# Shaping a minibinder against a Fusobacterium phage protein

A phenylalanine, set beside a leucine in a loop, was the landmark of this site on a phage protein from Fusobacterium animalis. The site also included hydrophobic side chains and a strand with backbone available for pairing.

Target sequence, possibly a single domain: MCEEAGANLKLFNNKIVIFEEEKYEKREPKMIFNKSNIASYSFSTDDTDSYSSCTICYYDYKKKKKIERKFFLKNRNSYKKKNKRDLFINEDKQITGKNKEEINKQLLEIAKKALRSKNKKEVKASVTFMGTEKLLSVGDTVILNDFANFSGKYIIDNLNINLFSYDITADMHKIMEMEVEE

The 67-residue minibinder met it with two helices, a short strand and their connecting loops.

Starting sequence: MSELEELVREFREFVRRLREMFKRNPAYFEFNGEPVDIENMDEEDFMEYLLEQFIEAYEQRRERRRQ

All structures and outcomes here were predicted by a model, so experiments might tell a different story. Each variant was made from, and compared with, the best design so far, called the parent.

## 1. p.Phe11Gly and p.Glu30Asp

Binder Phe11, in the first helix, touched target Leu163. Glu30, in the binder's strand, paired with the backbone of target Lys10 and rested against Phe12. The variant ranked far worse. No reliable complex emerged; losing the ring, shortening the strand side chain or both could have been responsible.

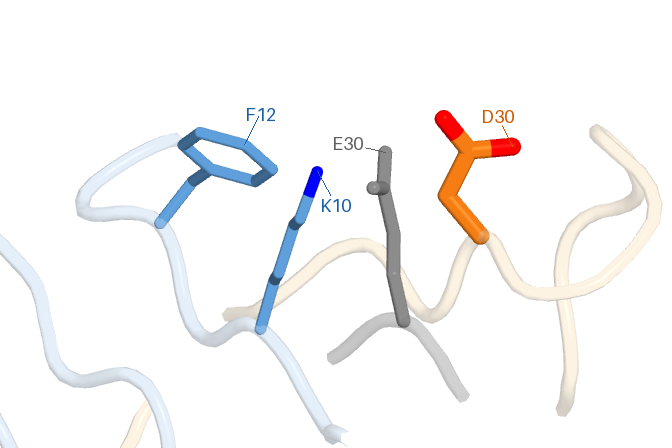
Binder p.Glu30Asp beside target Lys10 and Phe12, with the old side chain gray, the new orange and target residues blue. Only one of the repeated predictions is pictured each time, with dashes for its possible hydrogen bonds; the text counts only contacts that most of the models share.

## 2. p.Tyr28Asp and p.Phe31Thr

In the binder's strand, Tyr28 paired with target Phe12 and touched Asn13 and Asn14, while Phe31 met target Ala7 and Leu163. This pair underperformed in silico. Asp28 kept the backbone pairing, but Thr31 only grazed the target, suggesting that pairing could not compensate for lost aromatic packing.

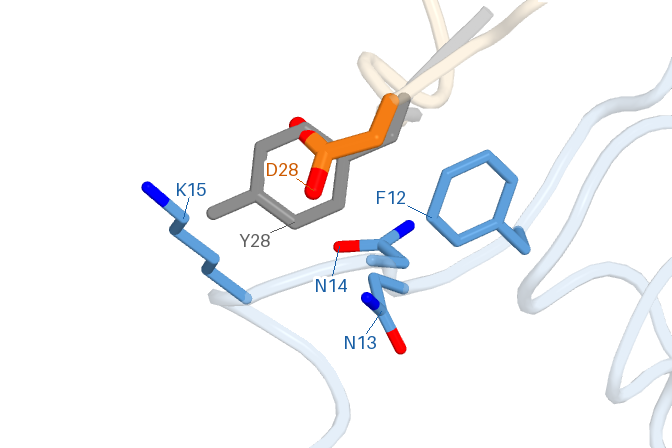
Binder p.Tyr28Asp near target Phe12, Asn13 and Asn14.

## 3. p.Phe14Met and p.Pro26Arg

From the first helix, binder Phe14 reached target Leu9, Leu135, Ile161, Leu163 and Tyr166. Loop residue Pro26 brushed target Asn14 and Val17. The replacements were predicted to be very harmful. Without a dependable pose, poorer hydrophobic filling could not be distinguished from a loosened loop.

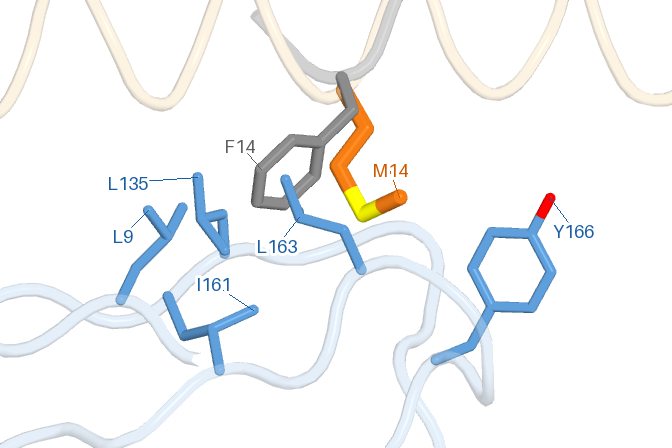
Binder p.Phe14Met among target Leu135, Ile161, Leu163 and Tyr166.

## 4. p.Phe54Trp

Binder Phe54, in the second helix, lay against target Leu163 and the landmark Phe164. Tryptophan ranked better, and this variant became the parent. It kept both contacts and added a hydrogen bond to the Leu163 backbone. The indole NH, a donor that phenylalanine lacks, probably explained the gain.

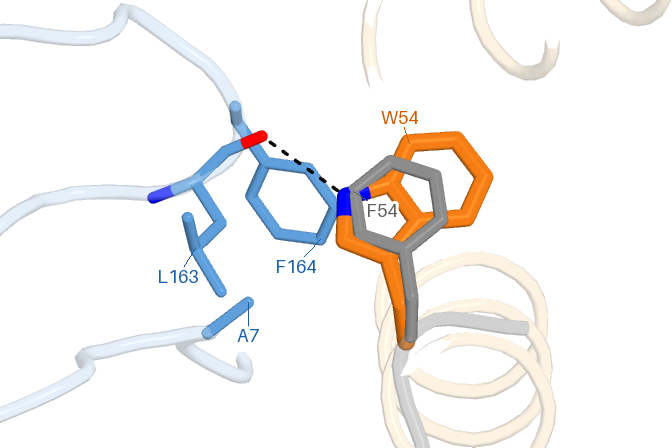
Binder p.Phe54Trp beside target Leu163 and Phe164.

## 5. p.Arg64Glu and p.Arg65Tyr

Near the binder's C-terminus, Arg64 hydrogen-bonded to the backbone of target Glu3, and Arg65 formed a salt bridge with target Glu4. The ranking hardly moved, and the parent stayed. Tyr65 made no lasting contact, but Glu64 bonded to the backbone of target Ala5, perhaps offsetting the loss.

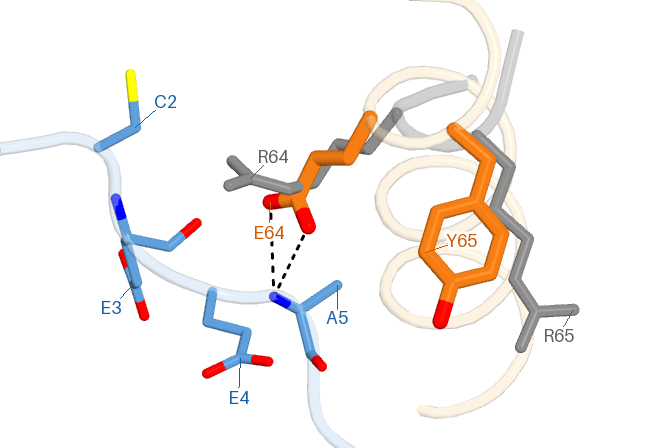
Binder p.Arg64Glu and p.Arg65Tyr near target Glu3, Glu4 and Ala5.

## 6. p.Trp54Glu

Binder Trp54 covered target Leu163 and Phe164 and bonded to the former's backbone. Glutamate underperformed severely in silico. The binder could not be placed with confidence, plausibly because a carboxylate offered this hydrophobic loop neither a ring nor a donor.

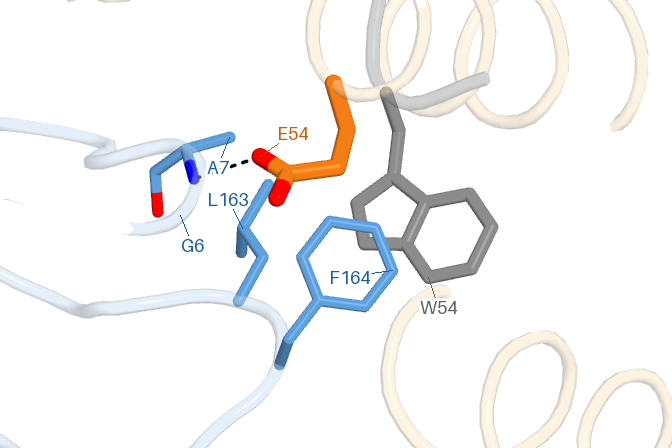
Binder p.Trp54Glu beside target Leu163 and Phe164.

## 7. p.Leu7Tyr and p.Pro26Gly

Binder Leu7, in the first helix, had no persistent partner; Pro26 shared a backbone hydrogen bond with target Lys15 and touched Ile16. Together the replacements ranked far worse and left the pose uncertain. Glycine may have made the loop too flexible, although tyrosine could also have contributed.

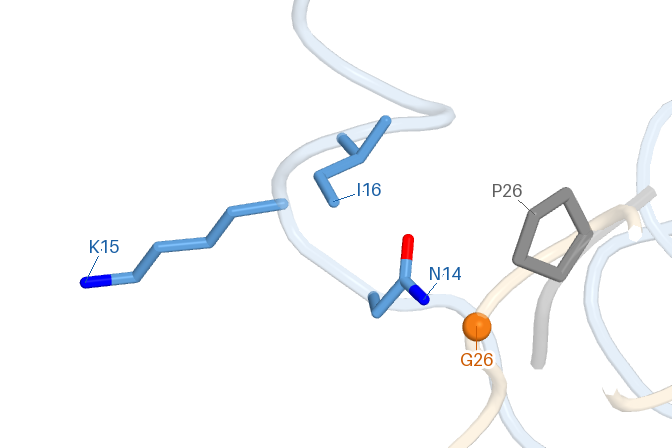
Binder p.Pro26Gly near target Asn14, Lys15 and Ile16.

## 8. p.Asn25Met

Asn25, in a binder loop, hydrogen-bonded to target Arg27, Asp140 and the Val138 backbone. Methionine was predicted to be harmless but was not kept. It lay against target Tyr24, Ser137 and Gly139 and made a backbone hydrogen bond to Ser137, apparently a fair exchange for the polar network.

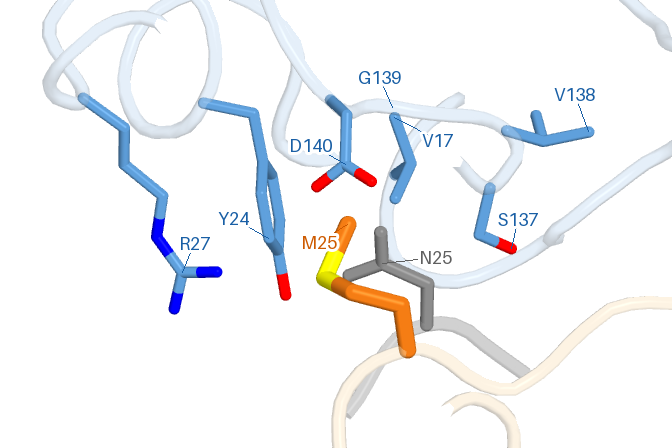
Binder p.Asn25Met among target Tyr24, Arg27, Ser137 and Asp140.

## 9. p.Gln60Leu and p.Arg64Trp

In the second helix, binder Gln60 skimmed target Ala5, and Arg64 bonded to the backbone of target Glu3. A far worse ranking followed. Leu60 found no stable partner, and Trp64 touched target Cys2. Two hydrophobic residues may have suited this acidic stretch poorly, but the contacts did not explain so large a drop.

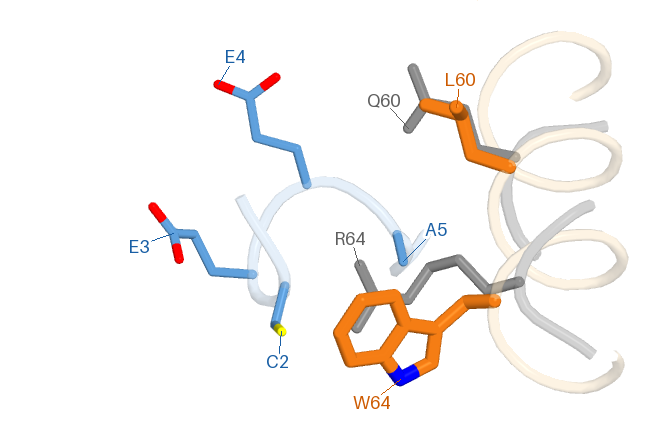
Binder p.Gln60Leu and p.Arg64Trp near target Cys2 through Ala5.

## 10. p.Arg17Ser and p.Glu30Gln

Binder Arg17, in the first helix, touched target Leu135 and bonded to the Thr132 backbone; Glu30 met target Lys10 and Phe12. The variant ranked level with the parent, which was retained. Gln30 preserved the strand contacts, while Ser17 scarcely reached Leu135, so neither original charge seemed essential.

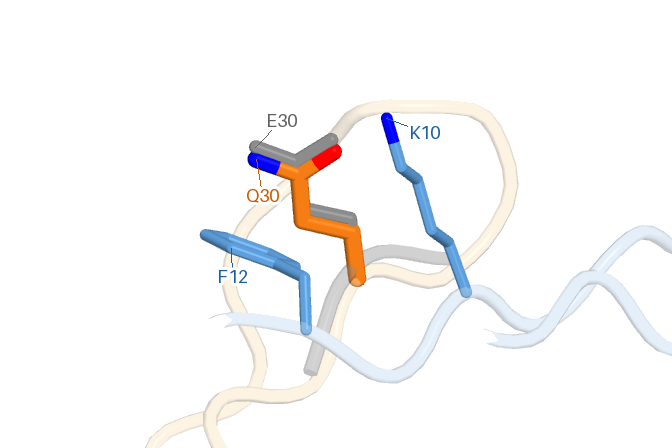
Binder p.Glu30Gln beside target Lys10 and Phe12.

## 11. p.Phe11Met

Binder Phe11 contacted target Leu163, and its backbone bonded to target Tyr166. This replacement alone was predicted to be very harmful. No trustworthy pose remained, suggesting that a flexible hydrophobic chain could not stand in for the flat ring.

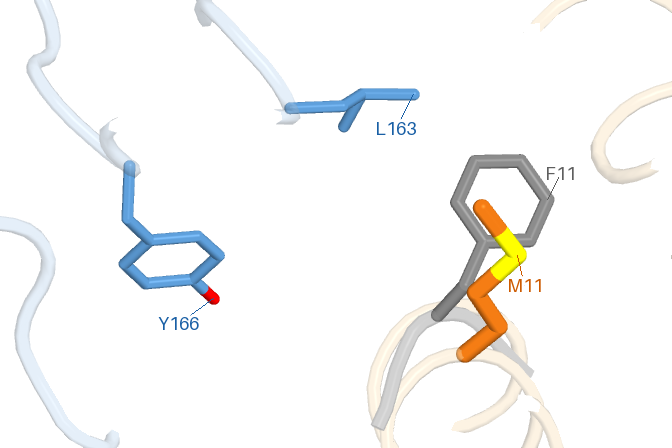
Binder p.Phe11Met beside target Leu163 and Tyr166.

## 12. p.Leu18Glu

Binder Leu18, in the first helix, leaned on target Leu135. Glutamate ranked far worse, with no dependable placement. The likely cost was burying a charge against a nonpolar surface.

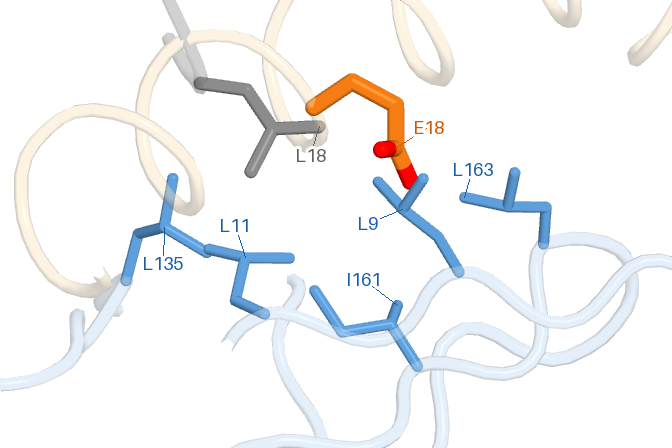
Binder p.Leu18Glu, overlaid on the parent's pose, near target Leu9, Leu135 and Ile161.

## 13. p.Phe14Gln

Binder Phe14 nestled among target Leu135, Ile161, Leu163 and Tyr166. In silico, glutamine underperformed by a wide margin. The complex was no longer predicted reliably, probably because a smaller, polar side chain filled this hydrophobic patch poorly.

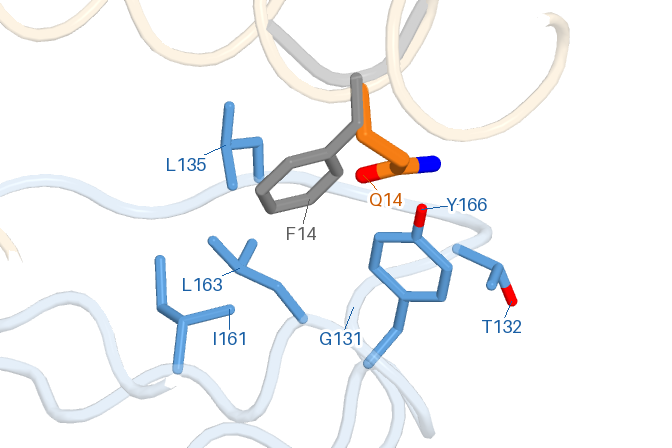
Binder p.Phe14Gln, overlaid on the parent's pose, among target Leu135, Ile161, Leu163 and Tyr166.

## 14. p.Phe29Leu and p.Arg64Lys

Binder Phe29, in the strand, covered target Leu9 and Leu11, while Arg64 bonded to the backbone of target Glu3. The pair was predicted to be neutral and was not adopted. Leu29 and Lys64 reproduced those contacts, so similar chemistry apparently sufficed.

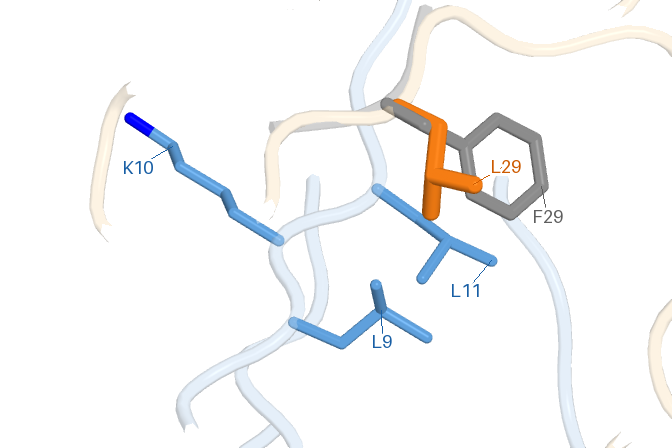
Binder p.Phe29Leu beside target Leu9 and Leu11.

## 15. p.Met21Val and p.Ile55Leu

Binder Met21, in the first helix, touched target Leu135, Leu136 and Ser137; Ile55, in the second, had no regular target partner. The variant outperformed the parent in silico and replaced it. Val21 kept the same partners, and Leu55 stayed off the interface. Binder Phe22 gained contacts with target Leu9 and Leu11, and binder Phe14 with target Gly131. The helix may have settled more snugly, though neither replacement could be credited alone.

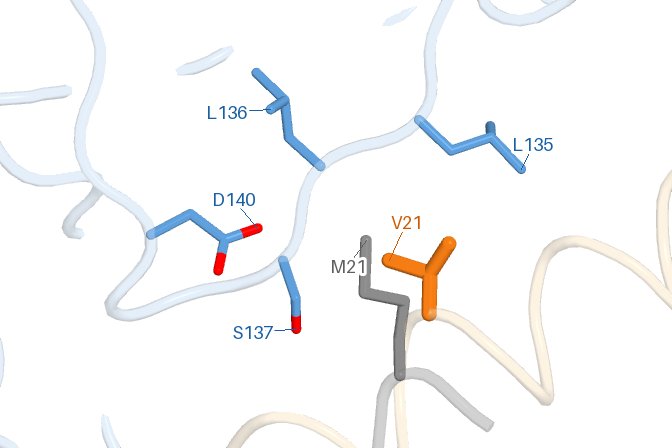
Binder p.Met21Val beside target Leu135, Leu136 and Ser137.

## 16. p.Glu30Asp and p.Arg61Gln

Binder Glu30 met target Lys10 and Phe12, and Arg61, in the second helix, flanked target Phe164. The combination ranked far worse and gave no credible pose. Aspartate favors strands less than glutamate or glutamine does, which would fit variants 1 and 10, but it was never tested alone.

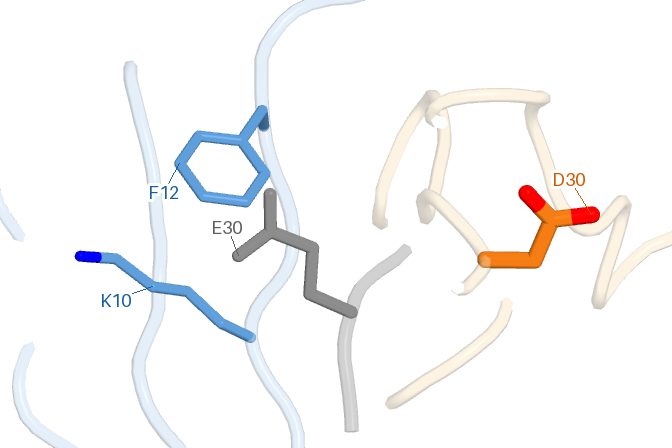
Binder p.Glu30Asp, overlaid on the parent's pose, beside target Lys10 and Phe12.

## 17. p.Asn25Gly and p.Phe31Ile

Binder Asn25 bonded to target Arg27, Val138 and Asp140, while Phe31 touched target Ala7 and Asn8. These replacements were predicted to be harmful. Gly25 kept only faint contact, and Ile31 met target Leu9 instead. Unlike methionine, glycine offered little packing in return for the lost bonds, although removing the Phe31 ring may also have mattered.

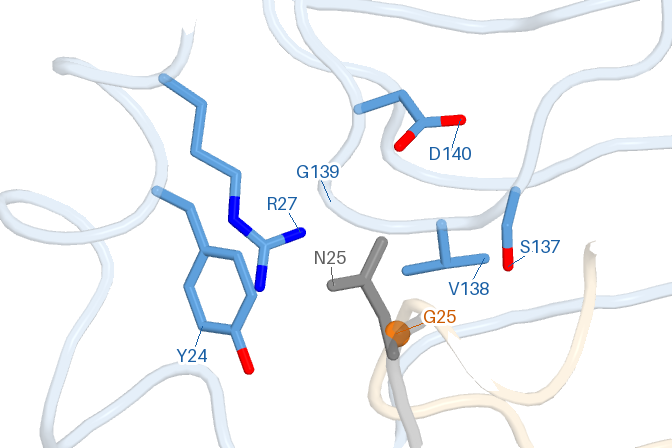
Binder p.Asn25Gly near target Arg27, Val138 and Asp140.

## 18. p.Pro26Lys and p.Leu50Trp

Binder Pro26 rested on target Asn14 and Val17; Leu50, in the second helix, made no consistent target contact. The variant underperformed heavily in silico. Lys26 merely brushed the target, while Trp50 reached target Leu9. A slacker loop or crowding by tryptophan could have been the cause.

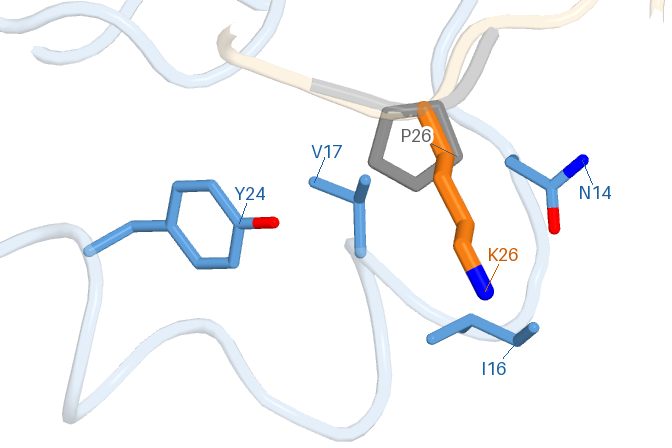
Binder p.Pro26Lys near target Asn14, Ile16 and Val17.

## What the predictions favored

Variant 15 was the best design. Carrying p.Met21Val, p.Phe54Trp and p.Ile55Leu, it ranked far better than the start and had a confidently predicted interface.

Final sequence: MSELEELVREFREFVRRLREVFKRNPAYFEFNGEPVDIENMDEEDFMEYLLEQWLEAYEQRRERRRQ

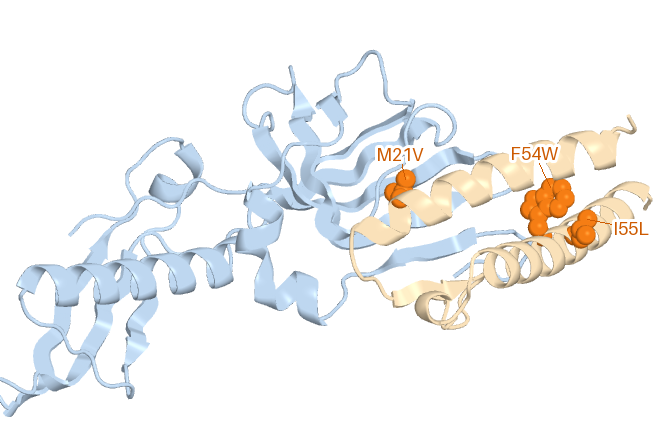
The final complex, with the target pale blue, the binder pale orange and side chains that differ from the start as orange spheres.

The predictions favored a hydrophobic binder face over target Leu135, Ile161, Leu163 and Phe164: phenylalanines at 11 and 14, leucine at 18, and tryptophan at 54 for both packing and a hydrogen bond. Val21 and Leu55 helped as a pair. Binder residues 28, 30 and 32 paired with the target's strand, with glutamate or glutamine suiting 30. Keeping Pro26 and Phe31 was also favored, although neither was replaced alone.

Binder positions 17, 25, 29, 64 and 65 tolerated some change. The predictions argued most clearly against acids at 18 or 54 and against losing the rings at 11 or 14. On the weaker evidence of paired replacements, they also discouraged aspartate at 30 and hydrophobic residues at both 60 and 64.